# Mutations at the interface between an antibody Fv and a Providencia fimbrial operon regulator

The starting design was an antibody Fv modelled against a fimbrial operon regulator from Providencia, whose sequence here may cover only one domain. All structures and binding outcomes were predicted by computation, and none was measured.

Target sequence: MKMANDNNINENSVVMRTAKYLRLSRVEKSLTGTDLGKLLNLSQQQISRYENGQSAISINSLEAYLKVLGKNWMDYFDSVILGNEN

Starting design: VH: QVQLQQSGPRLVRPSQTLSLTCAISGDSISGLFTFWSWIRQSPSRGLEWLGRTYYVEGWRNDYAVSVKSRITVNPDTSRNQFTLQLNSVTPEDTALYYCARFAYDIESEEPEFHVYWGQGTLVTVSS VL: QSALTQPASVSGSPGQSITISCTGTSSDFGSDTLVNWYQQHPDKAPKVLLYEVSYRASGVSSRFSGSKSGNTASLTISGLQAEDQADYHCSSIAKNKELVFGGGTKLTVL

In silico complex, binder last:
């Protein structure tokens, strides 16, 4: 796991920003982690690891996640990579 | 290893179009999470971002408000390069011009951010 | 004027620590997380030192560290060395998606 300055987890990292985006997008759809896990063929524990920034996510997995949550790459890019407020 | 090689004229007359090219080796211009940008530098204004092109479900551009009416940045996938066109130049457009690649690698266990710069082209706008 | 304000110059002696500030408005910081720092030696292109406020780019010494509080980001260089003499630039992504730079800071090592 990559740590900023070796002293703290950087809440601002792309991993943490992605994790937050995925969690908020899931909550927006009123899905539990278990619900989303069923849709993605993942355990609730793996959903939790992604949404807390504890695991890197592959591009293919991220795309599947976004699609189930009704998001496209531009939605993700604007929010996470460019940091736009929705 | 990614390299950016710039080309284009170093002297442009006022009112003409400044055109620069940035050729890319070691990477595809169509990479996800990659911005292909033009940045210029002058003693009076420092570093100034002009615009970028990038591919996210199609080609997109963002331009600085200060030059938005005069600028075009175009990708050329067949030649793996991108260009800057800045219309109606004045002496205030005299600067050292850089192309730059800003890219995230989010798939590794340790995501990385890389910035690669071209060698720079000093463009003088003068009669 | 420039969106981000940096001191025009700072100086320090070998072995000391110095801090360079970078202050903007809330609109200059579209996200508090997208602050980068670049080092530029004379006649060279800038080189990224830090990204996302505090992550060091590959190959960058642990002597370089970064932080942000409110609308002010800071670059700290500890154990100052002669080769650290250079210009330093901060940048951020503004709310309008523009990449904005500070005016730059010339670091002199005395």
């Amino acid at each position: 796991m990559k740590m900023a300055n070796d002293n703290n987890i950087n809440e601002n990292s792309v991993v943490m920003r992605t994790a937050k985006y995925l969690r908020l997008s899931r909550v927006e759809k009123s899905l539990t982690g278990t619900d989303l896990g069923k849709l993605l063929n993942l355990s609730q524990q793996q959903i939790s690891r992604y949404e807390n920034g504890q695991s890197a996510i592959s591009i293919n997995s991220l795309e599947a996640y976004l699609k189930v949550l009704g998001k496209n790459w531009m939605d993700y890019f604007d929010s996470v990579i460019l940091g736009n407020e929705n | 290893q990614v390299q950016l090689q710039q080309s284009g004229p170093r002297l442009v007359r006022p009112s003409q179009t400044l055109s620069l090219t940035c050729a890319i080796s070691g990477d595809s211009i169509s990479g996800l999470f990659t911005f292909w940008s033009w940045i210029r530098q002058s003693p009076s204004r420092g570093l100034e971002w002009l615009g970028r092109t990038y591919y996210v479900e199609g080609w997109r551009n963002d331009y600085a408000v200060s030059v938005k009416s005069r600028i075009t940045v175009n990708p050329d996938t067949s030649r793996n390069q991108f260009t800057l066109q800045l219309n109606s130049v004045t002496p205030e457009d005299t600067a050292l011009y850089y192309c730059a690649r800003f890219a995230y690698d989010i798939e590794s266990e340790e995501p990385e951010f890389h910035v690669y710069w071209g060698q720079g082209t000093l463009v003088t706008v003068s009669s | 004027q420039s969106a981000l304000t940096q001191p025009a110059s700072v100086s320090g002696s070998p072995g000391q620590s110095i801090t360079i500030s970078c202050t903007g408005t809330s609109s200059d910081f579209g996200s508090d997380t997208l602050v980068n720092w670049y080092q530029q030696h004379p006649d060279k292109a800038p080189k990224v030192l830090l990204y996302e406020v505090s992550y060091r780019a590959s190959g960058v010494s642990s002597r370089f560290s970064g932080s942000k509080s409110g609308n002010t980001a800071s670059l700290t260089i500890s154990g100052l060395q002669a080769e650290d003499q250079a210009d330093y630039h901060c940048s951020s992504i503004a709310k309008n998606k523009e990449l904005v730079f500070g005016g730059g800071t010339k670091l002199t090592v005395l």

Binder residues carry the prefix H: (heavy chain) or L: (light chain), and target residues carry none. Numbering runs sequentially along each chain rather than by an antibody scheme.

CDR-H1 and CDR-H2 covered a mostly helical, hydrophobic patch formed by I59, W73, M74, Y76, F77, I81 and L82, while CDR-H3 reached across to V14 and V15. CDR-L2 lay along the target's N-terminal region, where L:E52 formed a salt bridge with R17. CDR-L1 met N12, R17, L82 and G83, and CDR-L3 met D78 and L82. Each variant was built on and compared with the best design so far, termed the parent.

## The heavy-chain loops and CDR-L3

H:E109→D shortened a CDR-H3 glutamate that only grazed K2 and A56. Variant and parent were predicted to bind about equally, and the parent was kept. The aspartate still brushed A56, suggesting that so peripheral an acid had little use for the extra length.

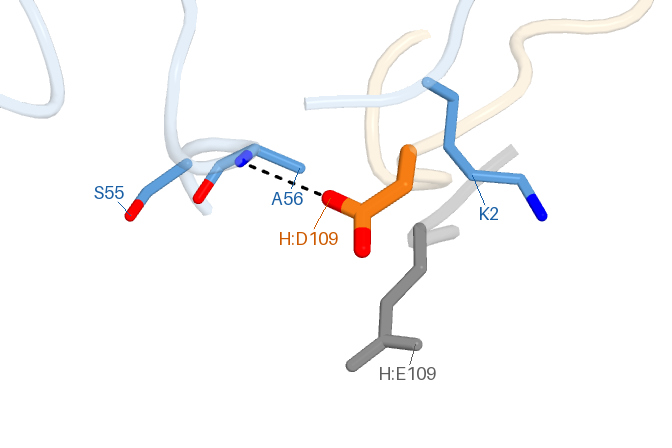
H:E109→D, with the old side chain in gray, the new one in orange and target residues K2, S55 and A56 in blue. Throughout, dashed lines are the polar contacts of just the one model drawn; a bond that most other predictions lack is treated as absent in the text.

H:V56→Y, H:R60→L, H:S108→Y and L:Y51→W were made together. H:V56 had rested against W73, M74 and F77, and H:R60 against M74, while H:S108 and L:Y51 had skimmed A56 and K2, respectively. The set yielded a far looser predicted binder and was discarded. The variant could not be placed reliably on the target. A tyrosine may have crowded the site occupied by valine, but no mutation was tested alone.

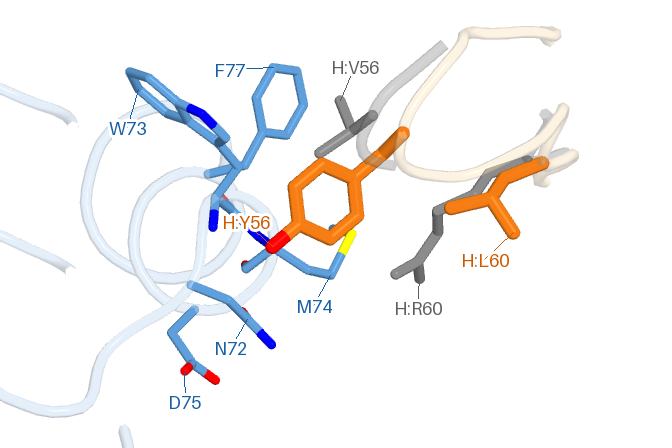
H:V56→Y and H:R60→L, laid onto the parent's pose near W73, M74 and F77.

L:K97→L replaced a CDR-L3 lysine that formed a salt bridge with D78 and leaned on L82. The computed verdict was detrimental, so lysine stayed. No dependable pose emerged, but leucine cannot pair with a carboxylate, and losing that pairing was a plausible cause.

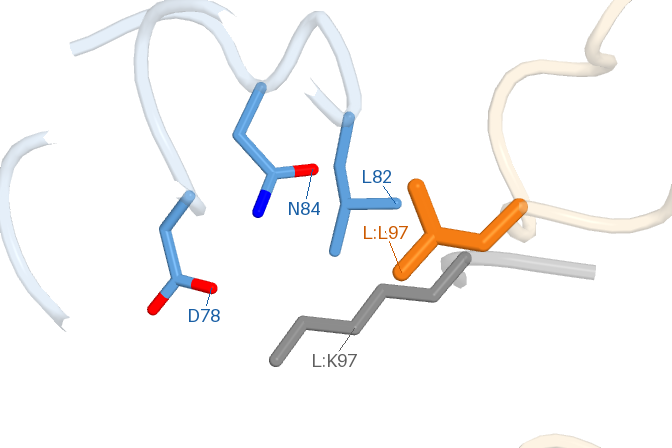
L:K97→L beside D78, L82 and N84.

## CDR-L2 and the CDR3 loops

L:Y55→D exchanged a CDR-L2 tyrosine lying across K2, M3, N10 and S13 for a small acid. The effect on predicted binding was an improvement, and the variant became the parent. The aspartate contacted N10 and hydrogen-bonded to it. The pose also shifted, with L:L34 taking over N12 and R17 from L:T33, and L:S31 leaving G83. A compact polar group may have suited this asparagine-rich loop better than a ring.

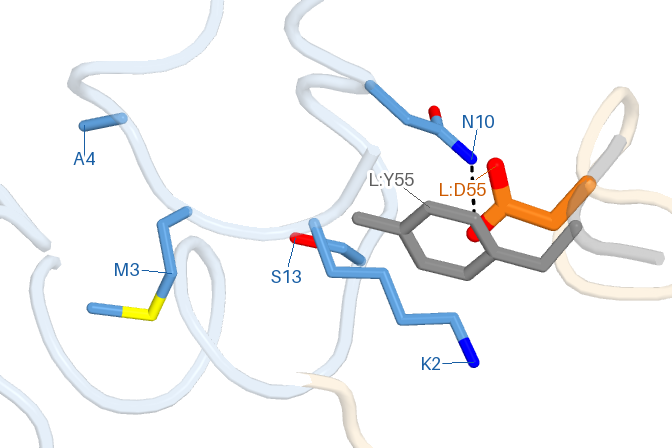
L:Y55→D beside K2, M3, N10 and S13.

H:F102→W, L:V53→T, L:I93→G and L:L99→D altered positions with little hold on the target. L:V53 had grazed N12, L:I93 had grazed L82 and G83, and the others had no persistent contact. The variant was classed as neutral for predicted affinity and set aside. Of the new residues, only the glycine reached the target, brushing N84, which may explain the tolerance.

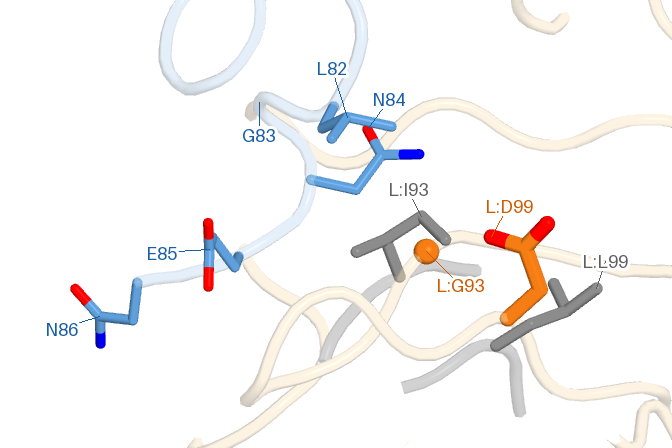
L:I93→G and L:L99→D with the target segment from L82 to N86.

H:E107→D shortened a CDR-H3 glutamate that lay against I59 and hydrogen-bonded to its backbone. Compared with the parent, which was retained, the variant was expected to bind about as well. Aspartate kept the contact but lost the hydrogen bond, so that bond probably contributed little.

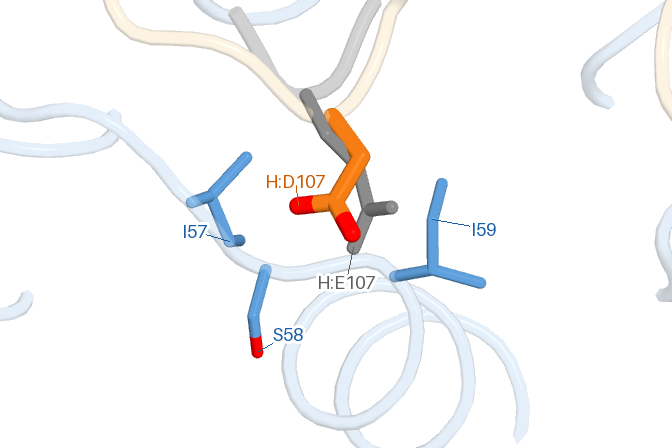
H:E107→D beside I57, S58 and I59.

H:Y104→E put an acid in place of a CDR-H3 tyrosine resting on V14. It produced a much weaker predicted binder and was rejected. The new pose was too uncertain to interpret, although replacing a ring with a charge beside a hydrophobic helical residue was likely to be costly.

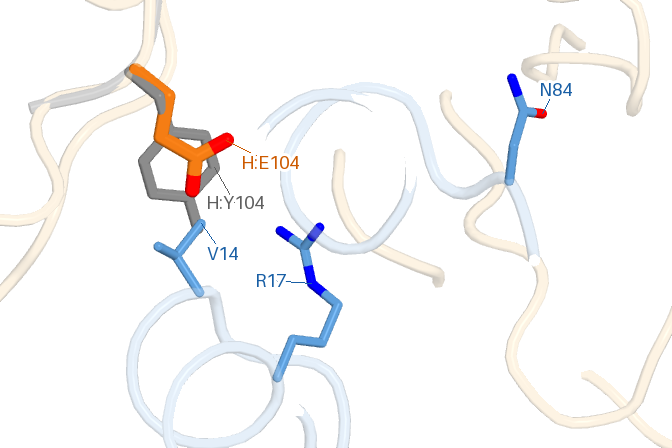
H:Y104→E with V14, R17 and N84.

## CDR-L1 and CDR-H1

L:L34→A trimmed the CDR-L1 leucine that lay against N12 and R17. The prediction was unfavorable, and leucine was kept. Alanine made no lasting contact. New contacts of H:E110 with M1, L:S31 with G83 and L:T33 with N12 apparently did not make up for the lost packing.

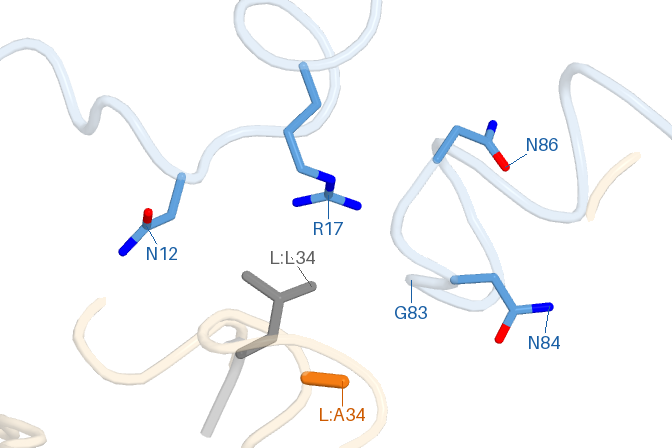
L:L34→A with N12, R17, G83 and N84.

L:D32→N removed the charge from a CDR-L1 residue with no stable target contact. Predicted binding improved, and the mutation was carried forward. The asparagine likewise stayed clear of the target, while L:L34 gained L82 and lost N12. These contacts did not explain the gain, which may have been indirect.

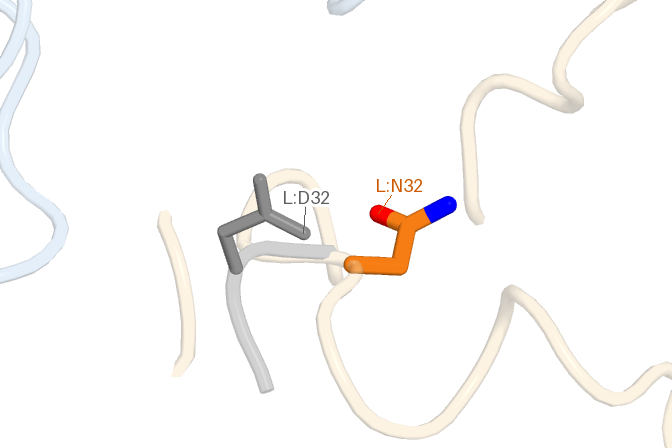
L:D32→N, with the earlier binder laid onto the new pose and no target residue near enough to draw.

H:F35→I replaced a CDR-H1 phenylalanine seated against F77, I81 and L82. The mutation was computed to be affinity-enhancing and entered the parent. Isoleucine kept F77 and L82 but released I81. Nearby, H:R52 gained L82 and H:Y54 gained F77, as L:L34 and H:L32 lost those respective contacts. The smaller side chain may have let CDR-H2 settle onto the hydrophobic patch.

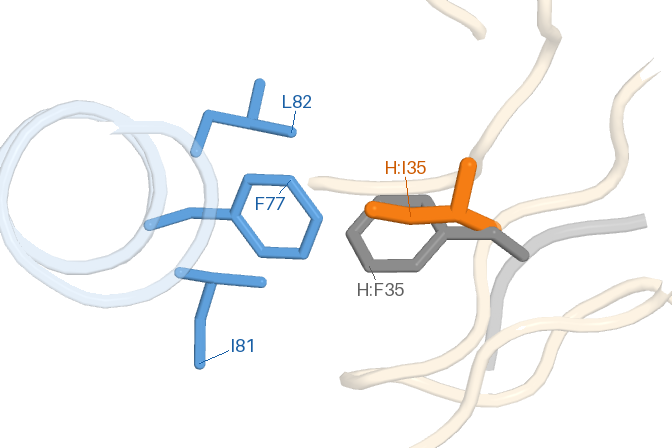
H:F35→I beside F77, I81 and L82.

## The CDR2 loops and CDR-H3

L:S54→E lengthened a CDR-L2 residue that by now only skimmed N10. The variant and the parent were modelled as binding alike, so serine remained. Glutamate made fuller contact with N10, but extra contact with this polar loop seemed to be worth little in itself.

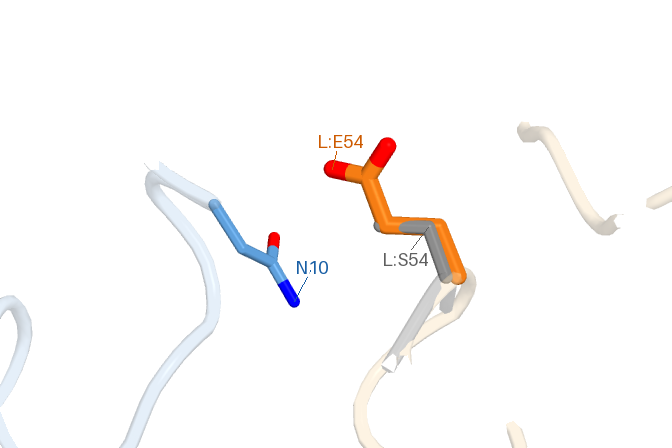
L:S54→E beside N10.

H:Y54→F, H:E57→R, H:Y104→F and H:E109→I were combined. In CDR-H2, H:Y54 had contacted F77, and H:E57 had met N72 and W73, hydrogen-bonding to the W73 backbone. In CDR-H3, H:Y104 had covered V14 and I81 and hydrogen-bonded to R17, while H:E109 had grazed A56. Together the mutations gave a looser predicted binder and were dropped.

H:F54 kept F77, H:R57 touched W73 and formed a salt bridge with E63, H:F104 retained only I81, and H:I109 met Q54 and S55. H:R60 also paired with D78. The lost hydrogen bonds to W73 and R17, or the lost V14 packing, may have outweighed these gains, but the causes could not be separated.

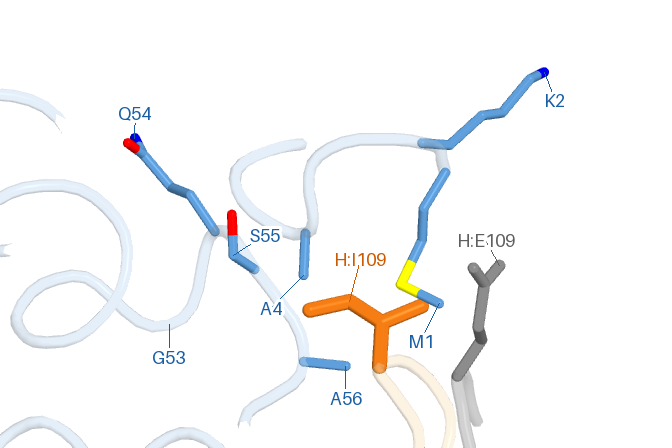
H:E109→I near Q54, S55 and A56, with the earlier binder laid onto the new pose.

## Around V14, R17 and the target's C-terminal tail

H:P111→R, L:S31→A, L:N32→L and L:Y51→R were introduced together. H:P111 in CDR-H3 had no steady partner in this parent. In CDR-L1, L:S31 had brushed N86 and L:N32 had lain against N84 and E85, while the framework residue L:Y51 had grazed N10. The set was judged beneficial to predicted binding, and the variant became the parent.

H:R111 lay across V14 and V15 and hydrogen-bonded to the I57 backbone, as suits a long aliphatic chain with a polar tip. L:A31 contacted E85 and formed a main-chain hydrogen bond with it, while L:F29 and L:T33 gained hydrogen bonds to the tail. L:L32 and L:R51 only skimmed N84 and N10, respectively, and L:D55 lost its bond to N10. Both the CDR-H3 arginine and the closer hold on the tail could have contributed.

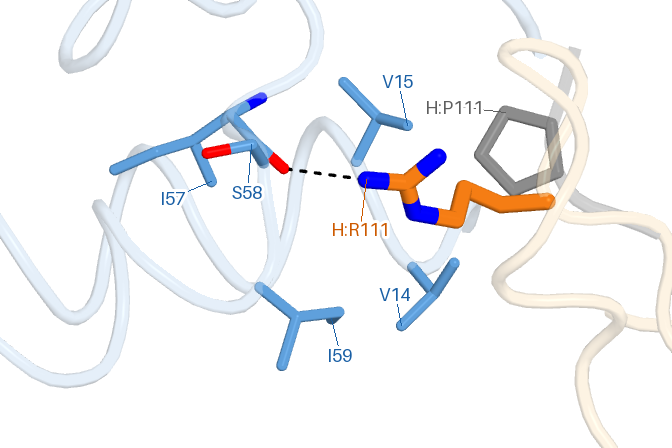
H:P111→R beside V14, V15 and I57.

L:L32→N reversed just one of those mutations, at a leucine in slight contact with N84. The effect was a reduction in predicted binding, so leucine stayed. Asparagine contacted R17 and N84, but the backbone hydrogen bonds of L:F29 with N84 and L:A31 with E85 disappeared. As asparagine had earlier outperformed aspartate, lower polarity here may have favored a loop shape suited to the target.

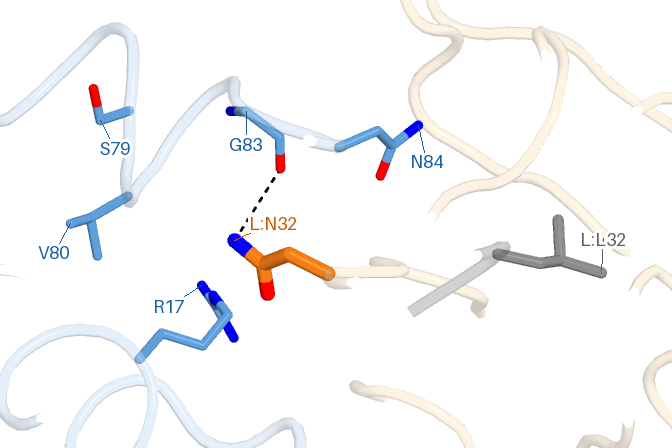
L:L32→N near R17, G83 and N84, with the earlier binder laid onto the new pose.

H:E57→H, L:T33→K, L:L34→A and L:E52→N spanned both chains. H:E57 had bonded to the W73 backbone, and L:T33 had touched N12 and bonded to N84 and E85. L:L34 had rested on R17 and G83. L:E52 had contacted N12 and S13, bonded to N10 and the V14 backbone, and paired with R17. The combination was predicted to be strongly affinity-reducing and was rejected.

The pose shifted. L:N52 kept only its backbone hydrogen bond to N10, and the other new residues scarcely reached the target. Dismantling the network around R17 and the tail probably mattered, although only L:L34→A had been examined alone.

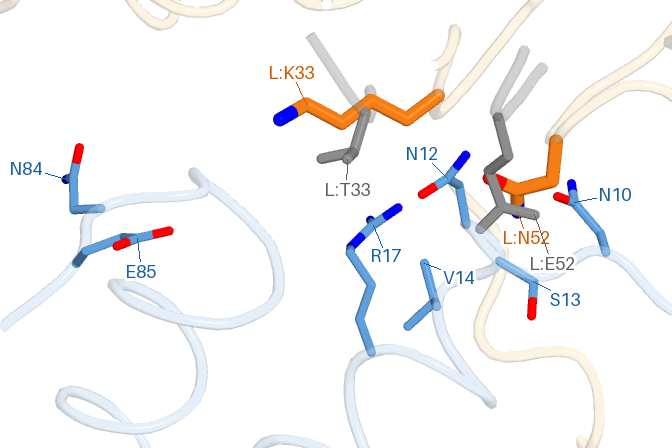
L:E52→N and L:T33→K with N10, N12, V14, R17, N84 and E85.

H:Y104→L substituted an aliphatic side chain for the tyrosine that covered V14 and I81 and hydrogen-bonded to R17. Against the parent, the variant was predicted to bind about the same, and tyrosine was retained. Leucine kept only V14, while L:S54 and L:K68 gained hydrogen bonds to N10 and N12, respectively. Taken with the glutamate variant, this suggested that hydrophobic cover of V14 mattered more than the ring or its hydroxyl.

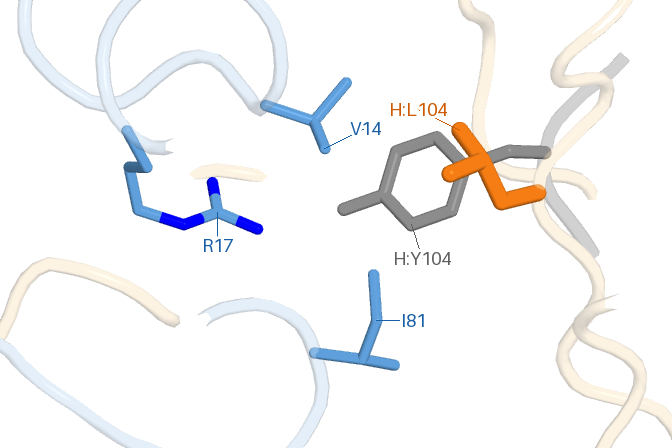
H:Y104→L beside V14, R17 and I81.

L:I93→F enlarged a CDR-L3 residue that contacted L82 and bonded through its backbone to N84. It yielded a binder computed to be equivalent to the parent and was not adopted. Phenylalanine preserved both interactions. Since glycine had also been tolerated in an earlier combination, the identity of this side chain appeared to matter little.

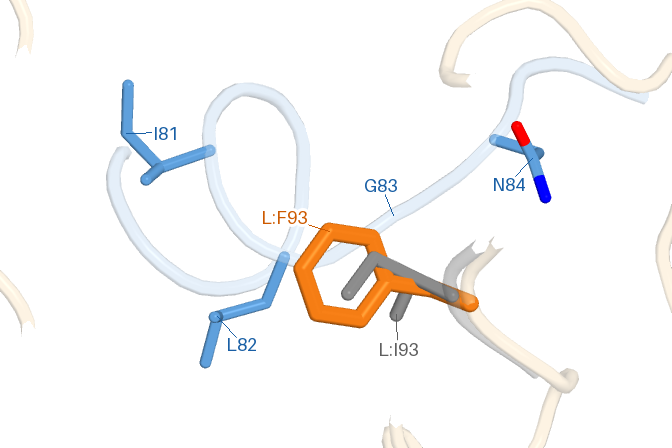
L:I93→F beside I81, L82, G83 and N84.

L:L34→N placed a polar residue of similar size where leucine rested on R17 and G83 and made a backbone hydrogen bond to N84. The predicted verdict was detrimental, and the parent stood. Asparagine kept the N84 bond and added one to the I81 backbone, but lost the packing. H:Y104 also lost its bond to R17, and H:R111 left V14. As with alanine, the likely deficit was nonpolar surface against R17.

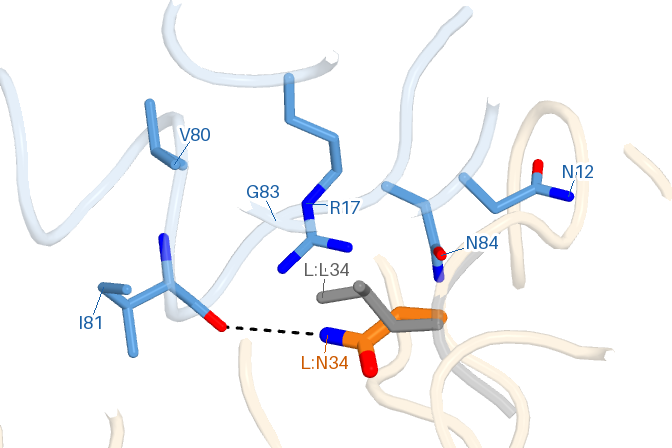
L:L34→N beside R17, I81, G83 and N84.

## The interface as a whole

The best design carried H:F35→I, H:P111→R, L:S31→A, L:D32→L (by way of asparagine), L:Y51→R and L:Y55→D. It was predicted to bind far better than the starting design, and its interface was modelled with confidence.

Final design: VH: QVQLQQSGPRLVRPSQTLSLTCAISGDSISGLFTIWSWIRQSPSRGLEWLGRTYYVEGWRNDYAVSVKSRITVNPDTSRNQFTLQLNSVTPEDTALYYCARFAYDIESEEREFHVYWGQGTLVTVSS VL: QSALTQPASVSGSPGQSITISCTGTSSDFGALTLVNWYQQHPDKAPKVLLREVSDRASGVSSRFSGSKSGNTASLTISGLQAEDQADYHCSSIAKNKELVFGGGTKLTVL

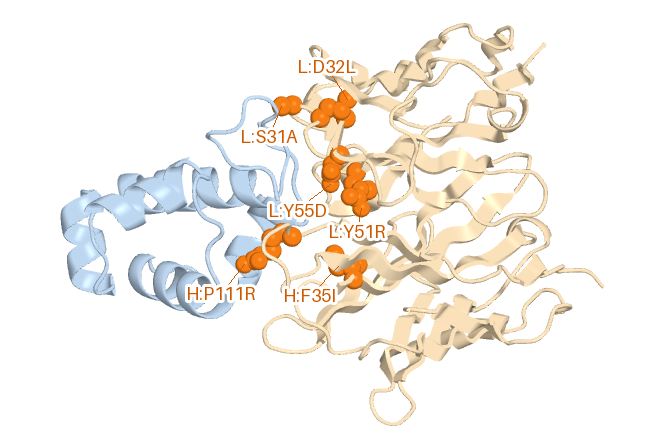
The final complex, with the target in pale blue, the binder in pale orange and side chains that differ from the start as orange spheres.

The predictions favored a binder that covered the target's helices with hydrophobic side chains and held its loops with hydrogen bonds. H:F33, H:I35, H:Y54 and H:V56 carried the patch around W73, F77 and L82, with isoleucine preferred to phenylalanine at H:35. V14 called for tyrosine or leucine at H:104. It was also covered by H:R111, whose own contribution was never isolated.

On the light chain, the predictions favored leucine at L:34 against R17, leucine at L:32 in the loop that bonded to N84 and E85, and lysine at L:97 near D78. Aspartate was preferred at L:55, where it finally paired with K2. The glutamates at L:52 and H:57, which engaged R17 and the W73 backbone respectively, appeared worth preserving, although they were changed only in combinations.

The changes to avoid were an acid at H:104, a small or polar residue at L:34, loss of the charge at L:97 and, less certainly, added bulk at H:56. The single mutations tried at H:107, H:109, L:54 and L:93 made little difference to predicted binding.